Designing a minibinder against the ribosomal protein S18 acetylase RimI

The target is the ribosomal protein S18 acetylase RimI from Daejeonella.

Target sequence: MSESNQIAVHIRESRPEDCEEVVALLQQLWPDRELNQTALKEAFLRSFKLEGHIIRVAVQGNRLVGLCSISIRNNLKAEGNLANIDELVVDESMRSQRIGKQLLDDAEEIVKMHGCQVLGLESSFHRVDAHRFYEENGYWKQGYYILRDLD

Starting binder sequence: ELRIYVDDDGELWASYDGDDVKLDVDNLARLDVGYDPDDDLIAVVVAYYPEDNPNDLDRMLVIFNVS

Predicted starting complex, target first:
């Protein structure tokens, strides 16, 4: 046997030094989207200066293999803190290893520590595999996300 | 066949089917074991507080393929 039958991954809070690898992971999440690299890096770095923005990363050795970004905000209808998963992505090479589920469990524990009772997300109608993943983990569809471009 | 043990030097390990992984983390807070029958995976999850960020709860996970 020349190959180990196990993997070891750490989940930790992201750091500014992760910027290049975070951008690469996010490109996998949005493969058909032309990214403004400069704007994305600036948004990533700014998140460390904002309250209620938490970015968790999954790391194998010194390589990022997954990311889950979370926003927590005061919400009048929730009468308190409302949590949202803004991005969840696992590197293509690692998707069959349940890292997505572990990132989701990590996010749920973190938002509970912040007093949130609900963790939500937005997913487009065309992302059938993502919908199945969330449904298998106890998520349910509540409604529509309605947008307007502003000029 | 999954074992969680401490060796003679006091180091914590997870072992499955001849594959041993040292659980070398700071300030261990919790250890959980789960089995996923759909994917035949065992997940050993160690939650810990890193010494340089003691307010952060980090995780180490070791995933064994059950084949």
């Amino acid at each position: 046997m020349s190959e180990s039958n196990q993997i070891a991954v750490h989940i930790r809070e992201s750091r500014p030094e992760d910027c290049e690898e975070v951008v690469a992971l996010l490109q996998q999440l949005w493969p058909d989207r032309e990214l403004n690299q400069t704007a994305l890096k600036e948004a990533f770095l700014r998140s460390f200066k904002l309250e209620g923005h938490i970015i968790r990363v999954a790391v194998q050795g010194n390589r990022l293999v997954g990311l889950c970004s979370i926003s927590i905000r005061n919400n009048l209808k929730a009468e308190g803190n409302l949590a949202n998963i803004d991005e969840l992505v696992v590197d293509e090479s690692m998707r069959s290893q349940r890292i997505g589920k572990q990132l989701l469990d990590d996010a749920e524990e973190i938002v509970k520590m912040h007093g949130c009772q609900v963790l939500g997300l937005e997913s487009s109608f065309h992302r059938v595999d993502a919908h199945r993943f969330y449904e298998e983990n106890g998520y349910w569809k509540q409604g529509y996300y309605i947008l307007r471009d502003l000029d | 066949e999954l074992r969680i043990y401490v060796d003679d030097d006091g180091e914590l390990w997870a072992s499955y089917d001849g594959d041993d992984v040292k659980l070398d983390v700071d300030n261990l807070a919790r250890l959980d074991v789960g089995y996923d029958p759909d994917d035949d995976l065992i997940a050993v999850v160690v939650a810990y507080y890193p010494e340089d960020n003691p307010n952060d709860l980090d995780r180490m996970l070791v995933i064994f393929n059950v084949s």

Every structure and effect described here is predicted, and none comes from measurement.

The first variant changes binder Arg59 to Phe. The arginine, on strand 6, pairs its backbone with target Ile11 and forms salt bridges with target Asp106 and Glu109. Computed binding goes down. No reliable bound structure emerges, plausibly because a neutral ring cannot complement those two acidic helix residues.

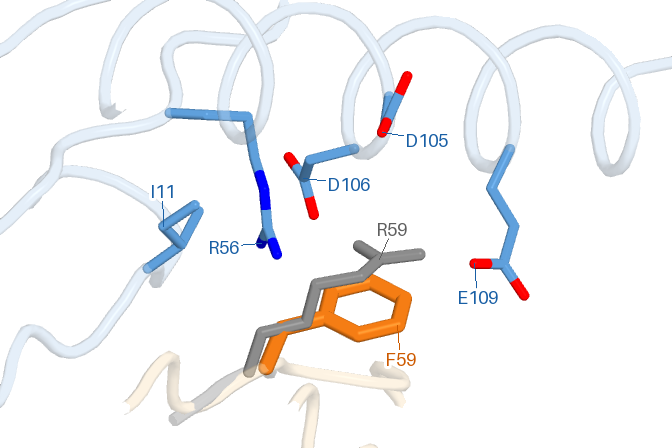
Arg59 to Phe, overlaid on the earlier pose near target Ile11, Asp106 and Glu109, with the old side chain gray, the new one orange and target residues blue. Each close-up shows one of several predicted models, with close polar atoms joined by dashes; the text counts only contacts that most of the models share.

Again from the starting binder, Arg59 to His is combined with Asn65 to His, which replaces a residue hydrogen-bonded through its backbone to target Asn5. This variant is a poorer predicted binder, and its placement is uncertain. A short, mostly uncharged histidine probably cannot replace the arginine's salt bridges, though either edit could contribute.

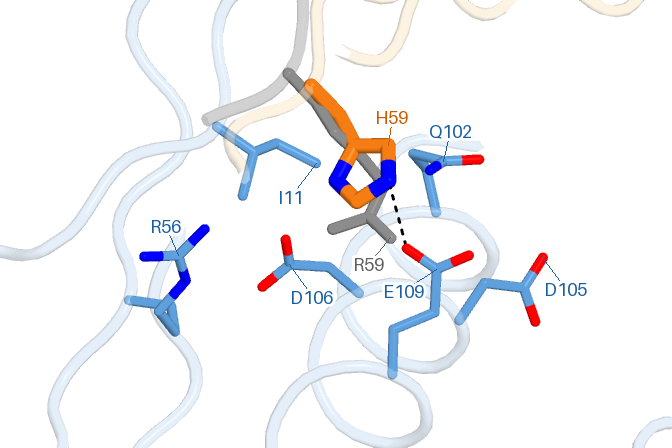
Arg59 to His, near target Ile11, Asp106 and Glu109.

Binder Asp58 to Met alters a strand 6 residue that rests against target Arg12 and forms a salt bridge with target Arg56. Computed binding is about the same, and the edit is not kept. Methionine gives up the bridge but still meets Arg12, suggesting that this charge pair is dispensable.

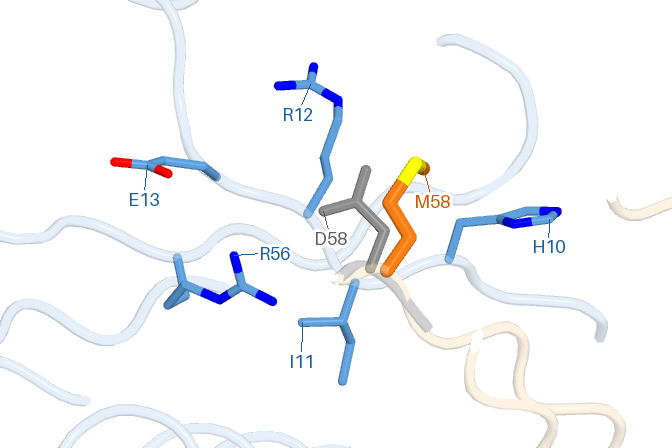
Asp58 to Met, near target Arg12 and Arg56.

Binder Leu61 to Ile concerns another strand 6 residue, which pairs its backbone with target Val9 and contacts Val9, Ile11 and Gln102. The variant is predicted to bind better and becomes the best design so far. Isoleucine retains the backbone pairing and the contacts with Ile11 and Gln102, while binder Asn65 gains a hydrogen bond to the backbone of target Asn5. Beta-branched residues favor extended conformations, so isoleucine may steady the pairing strand.

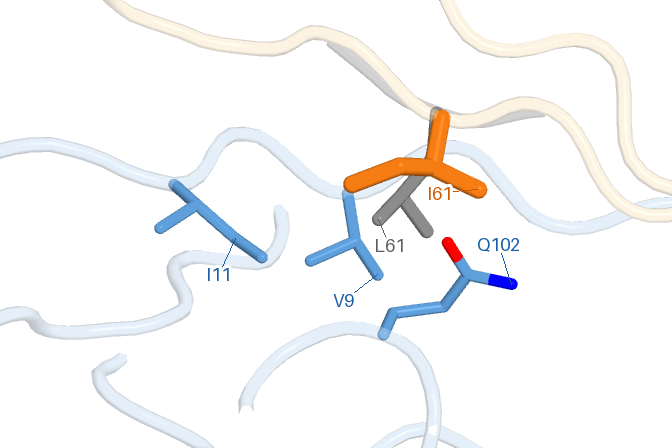
Leu61 to Ile, near target Val9, Ile11 and Gln102.

With Ile61 in place, the binder receives Leu41 to His and Val62 to Arg. The leucine, on strand 5, lies against target Arg98, while the valine only grazes target Gln6, Ile7 and Ala8. Computed binding goes down sharply, and the complex cannot be modelled with confidence. Losing a hydrophobic contact or a strand-favoring valine could be responsible.

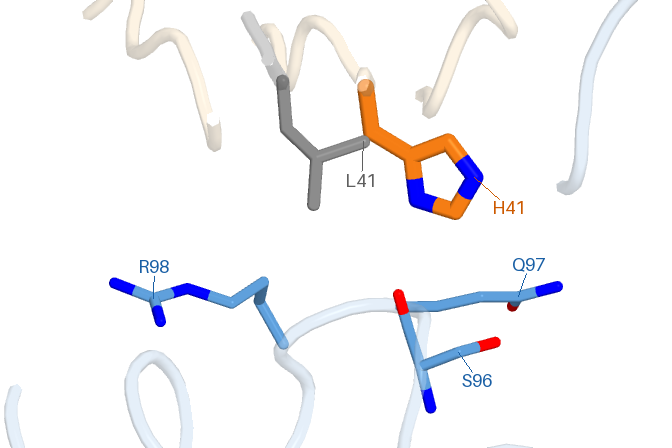
Leu41 to His, near target Ser96, Gln97 and Arg98.

The next variant joins binder Arg59 to Phe with Met60 to Tyr. The arginine engages target Asp106 and Glu109, and the methionine touches target His10. The result is a far poorer predicted binder, with no dependable pose. Removing the arginine's charge is a likely cause, although the tyrosine's share is not isolated here.

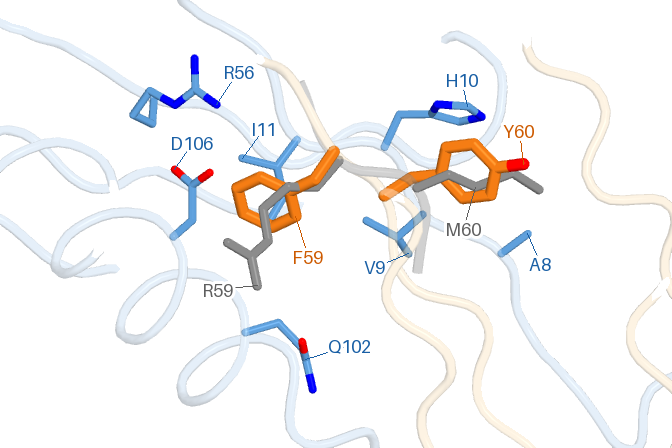
Arg59 to Phe and Met60 to Tyr, overlaid on the earlier pose near target His10, Ile11 and Asp106.

Binder Asp56 to Glu and Phe64 to Trp come together. The aspartate sits in a loop near the like-charged target Glu13, and the phenylalanine, on strand 6, contacts target Gln6. Computed binding goes up greatly, and both edits are carried forward. Glu56 remains near the charge of Glu13 but now lies against that residue and hydrogen-bonds to its backbone. Trp64 covers target Asn5 as well as Gln6, and binder Asp19 gains a hydrogen bond to target Ser4. Longer reach and a broader ring may both help, but neither edit can be credited alone.

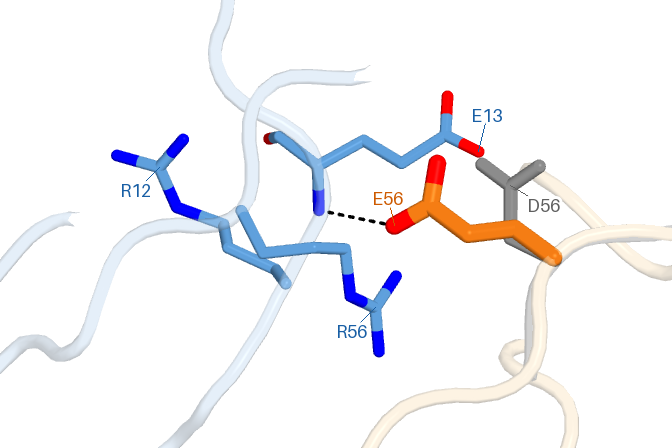
Asp56 to Glu, near target Arg12, Glu13 and Arg56.

Binder Met60 to Tyr now appears alone, at the position touching target His10. Predicted binding is essentially unchanged, so methionine stays. Tyrosine reaches target Ala8 as well as His10, but binder Ile63 loses contact with target Ile7, and the gain and loss may cancel.

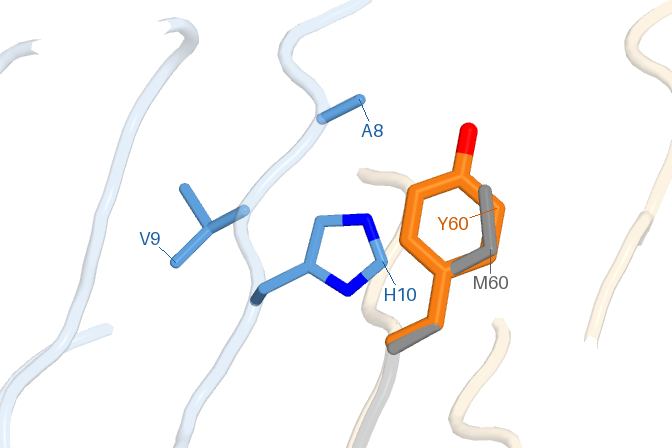
Met60 to Tyr, near target Ala8, Val9 and His10.

Binder Val45 to Met is paired with Asp58 to Ile. The valine, on strand 5, just brushes target Gln102, and the aspartate engages target Arg12 and Arg56. The variant is predicted to bind worse. Met45 settles against Gln102, but Ile58 makes only glancing contacts, binder Tyr48 loses its hydrogen bond to target His10, and binder Ile63 leaves target Ile7. These losses probably outweigh the new packing.

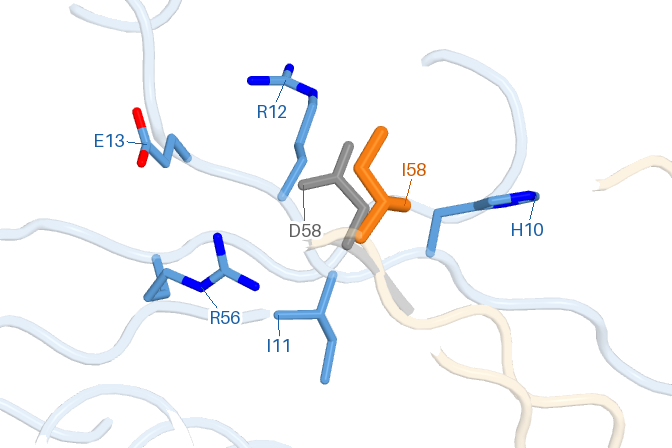
Asp58 to Ile, near target His10, Arg12 and Arg56.

Binder Met60 to Arg puts a charge where methionine meets target His10. Computed binding goes down steeply. The arginine scarcely reaches target Val9 and His10, and the binder shifts, losing contacts from its Asp19, Asp39 and Ile63 to target Ser4, Arg98 and Ile7, respectively. Since tyrosine is tolerated, this site seems to need an uncharged side chain that can lie against the histidine.

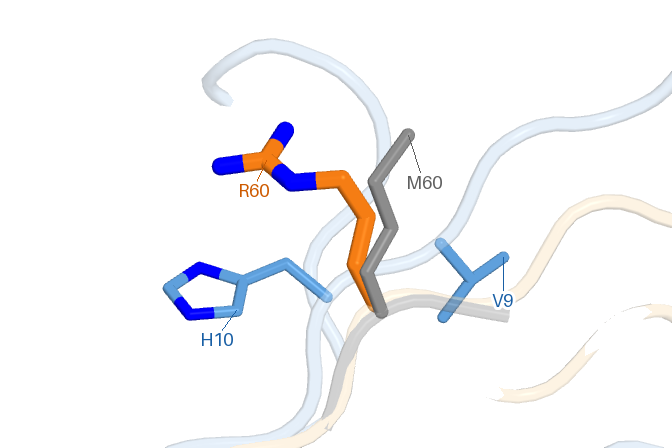
Met60 to Arg, near target Val9 and His10.

Binder Glu56 to Val replaces the side chain that hydrogen-bonds to the backbone of target Glu13. This gives a poorer predicted binder. Valine still touches Glu13 but cannot make that bond, which may explain the decline despite a new hydrogen bond from binder Asn53 to Glu13. Binder Ile63 also parts from target Ile7.

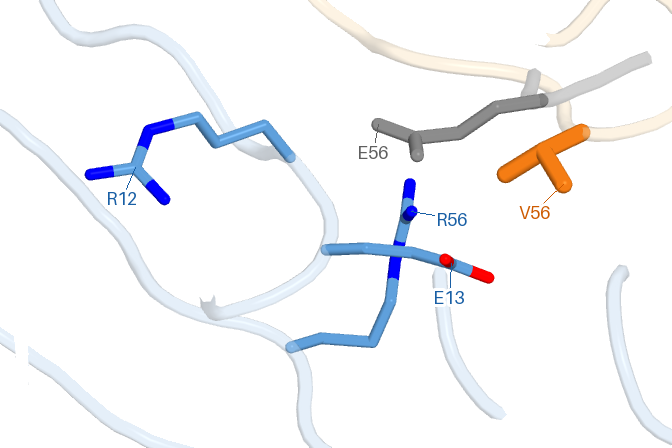
Glu56 to Val, near target Arg12, Glu13 and Arg56.

Binder Arg30 to Tyr and Glu56 to Arg follow as a pair. Arg30, on strand 4, forms a salt bridge with target Glu109, while Glu56 holds the backbone of target Glu13. Computed binding goes down. Tyr30 touches and hydrogen-bonds to Glu109. The new arginine forms a salt bridge with Glu13 and reaches target Ile54 and Ile110, but lacks the backbone bond and crowds the target's own Arg56. Binder Tyr48 also loses its hydrogen bond to target His10. Repulsion and the lost bonds may outweigh the added contacts.

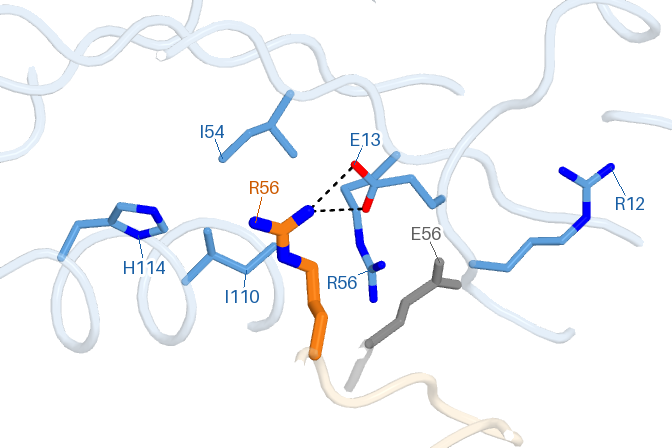
Binder Glu56 to Arg, near target Glu13, Ile54, Arg56 and Ile110.

Binder Arg59 to Met puts a flexible, neutral chain at the position bridging target Asp106 and Glu109. The variant is predicted to bind worse. Methionine preserves the backbone pairing and packing with target Ile11 but engages neither acid, which points to the positive charge as what matters here.

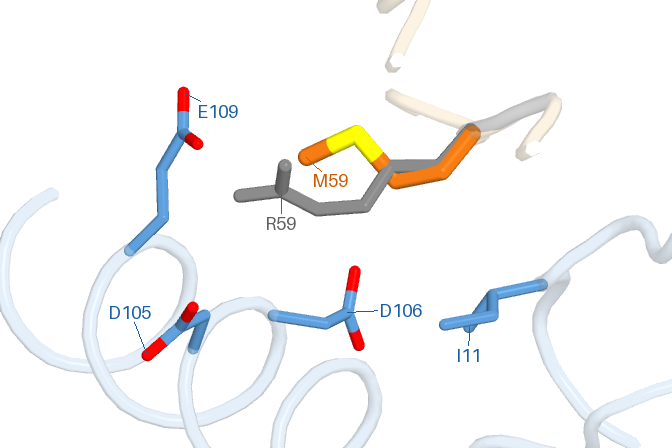
Arg59 to Met, near target Ile11, Asp106 and Glu109.

Binder Asn53 to Tyr changes a loop residue with no consistent target contact. The variant is a better predicted binder and becomes the best design so far. Tyrosine lies against target Arg15 and hydrogen-bonds to it, and binder Glu56 gains a salt bridge with the same arginine. Binder Tyr48 and Asp19 also add contacts with target His10 and Asn5, respectively. The larger side chain probably spans a gap that asparagine cannot, extending the interface.

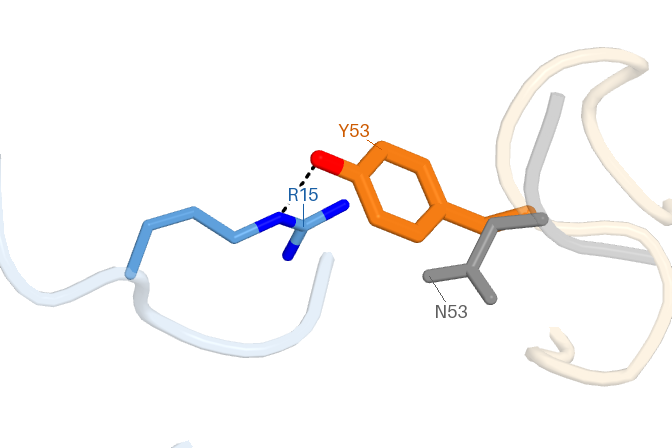
Asn53 to Tyr, near target Arg15.

On this background come binder Asp20 to Pro and Val45 to Thr. The aspartate, on strand 3, has no lasting target contact, and the valine skims target Gln102. Computed binding holds level, and neither edit is kept. Pro20 only grazes target Gln6, as Thr45 does Gln102, so both positions appear peripheral.

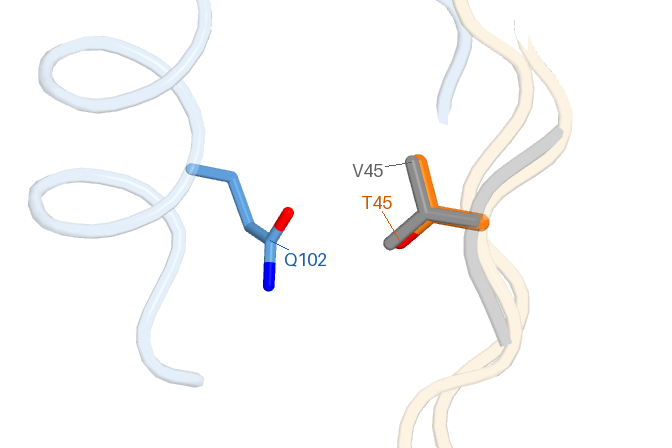
Val45 to Thr, near target Gln102.

Binder Glu51 to Asp shortens a loop residue that has no regular partner on the target. The variant is predicted to bind about equally well and is set aside. Aspartate finds no partner either and carries the same charge, presumably leaving the interface undisturbed.

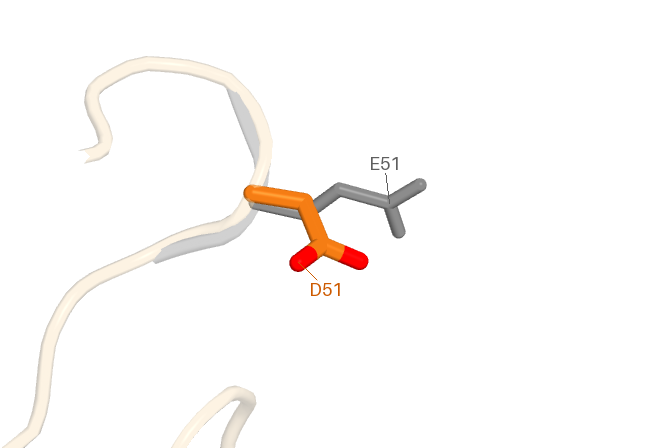
Glu51 to Asp, with no target residue close enough to be drawn.

Binder Asp58 to His accompanies Arg59 to Phe. The aspartate forms a salt bridge with target Arg56, and the arginine with target Asp106 and Glu109. This variant is predicted to bind far worse. His58 touches target Arg12 and Phe59 touches target Ile11 and Asp106, but the salt bridges vanish, as does the bond from binder Glu56 to the backbone of target Glu13. Packing apparently cannot make up for these polar interactions.

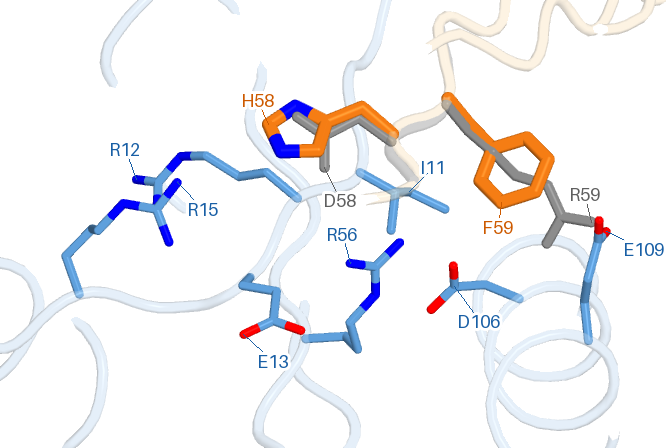
Asp58 to His and Arg59 to Phe, near target Arg12, Arg56, Asp106 and Glu109.

Binder Asp36 to Glu is combined with Ile61 to Val. The aspartate, on strand 4, forms a salt bridge with target Arg98, and the isoleucine contacts target Ile11 and Gln102. Computed binding hardly moves, and the edits are not adopted. Glu36 rests on target Lys101 instead, while Val61 keeps the backbone pairing with target Val9 and touches Val9 and Gln102. This fits a preference for beta branching at position 61, although the two edits could offset each other.

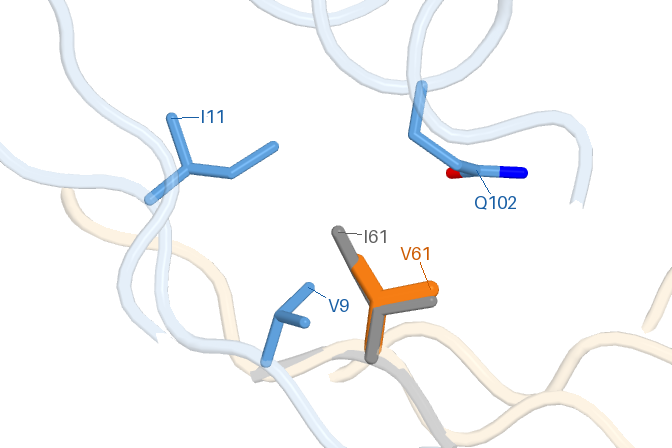
Ile61 to Val, near target Val9, Ile11 and Gln102.

The best design overall carries Asn53 to Tyr, Asp56 to Glu, Leu61 to Ile and Phe64 to Trp. It is a far better predicted binder than the starting design, and its interface is modelled with confidence.

Final binder sequence: ELRIYVDDDGELWASYDGDDVKLDVDNLARLDVGYDPDDDLIAVVVAYYPEDYPNELDRMIVIWNVS

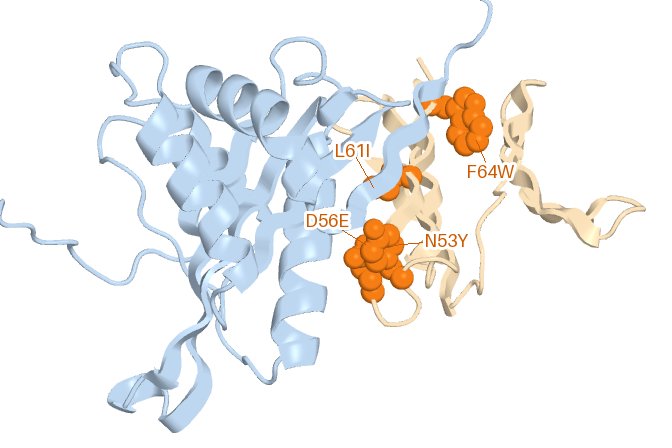
The whole final complex, with the target pale blue, the binder pale orange and the side chains that differ from the start as orange spheres.

The predictions favor a binder whose strand 6 pairs, through the backbones of positions 59, 61 and 63, with target Ile11, Val9 and Ile7. Along that strand they favor arginine at 59 for target Asp106 and Glu109, uncharged methionine or tyrosine at 60 against target His10, and isoleucine over leucine at 61. Position 58 seems to need contact with target Arg12 more than a charge.

Around this core, the predictions favor binder Tyr53 against target Arg15 and, as a pair, Glu56 at the backbone of target Glu13 and Trp64 on target Gln6. The best design also retains binder Arg30 opposite target Glu109, and binder Asp36, Asp39 and Leu41 around target Arg98, though no variant isolates their contributions. The predictions argue against removing the binder's charge at 59, placing arginine at 60, or trading the hydrogen bond at 56 for packing alone.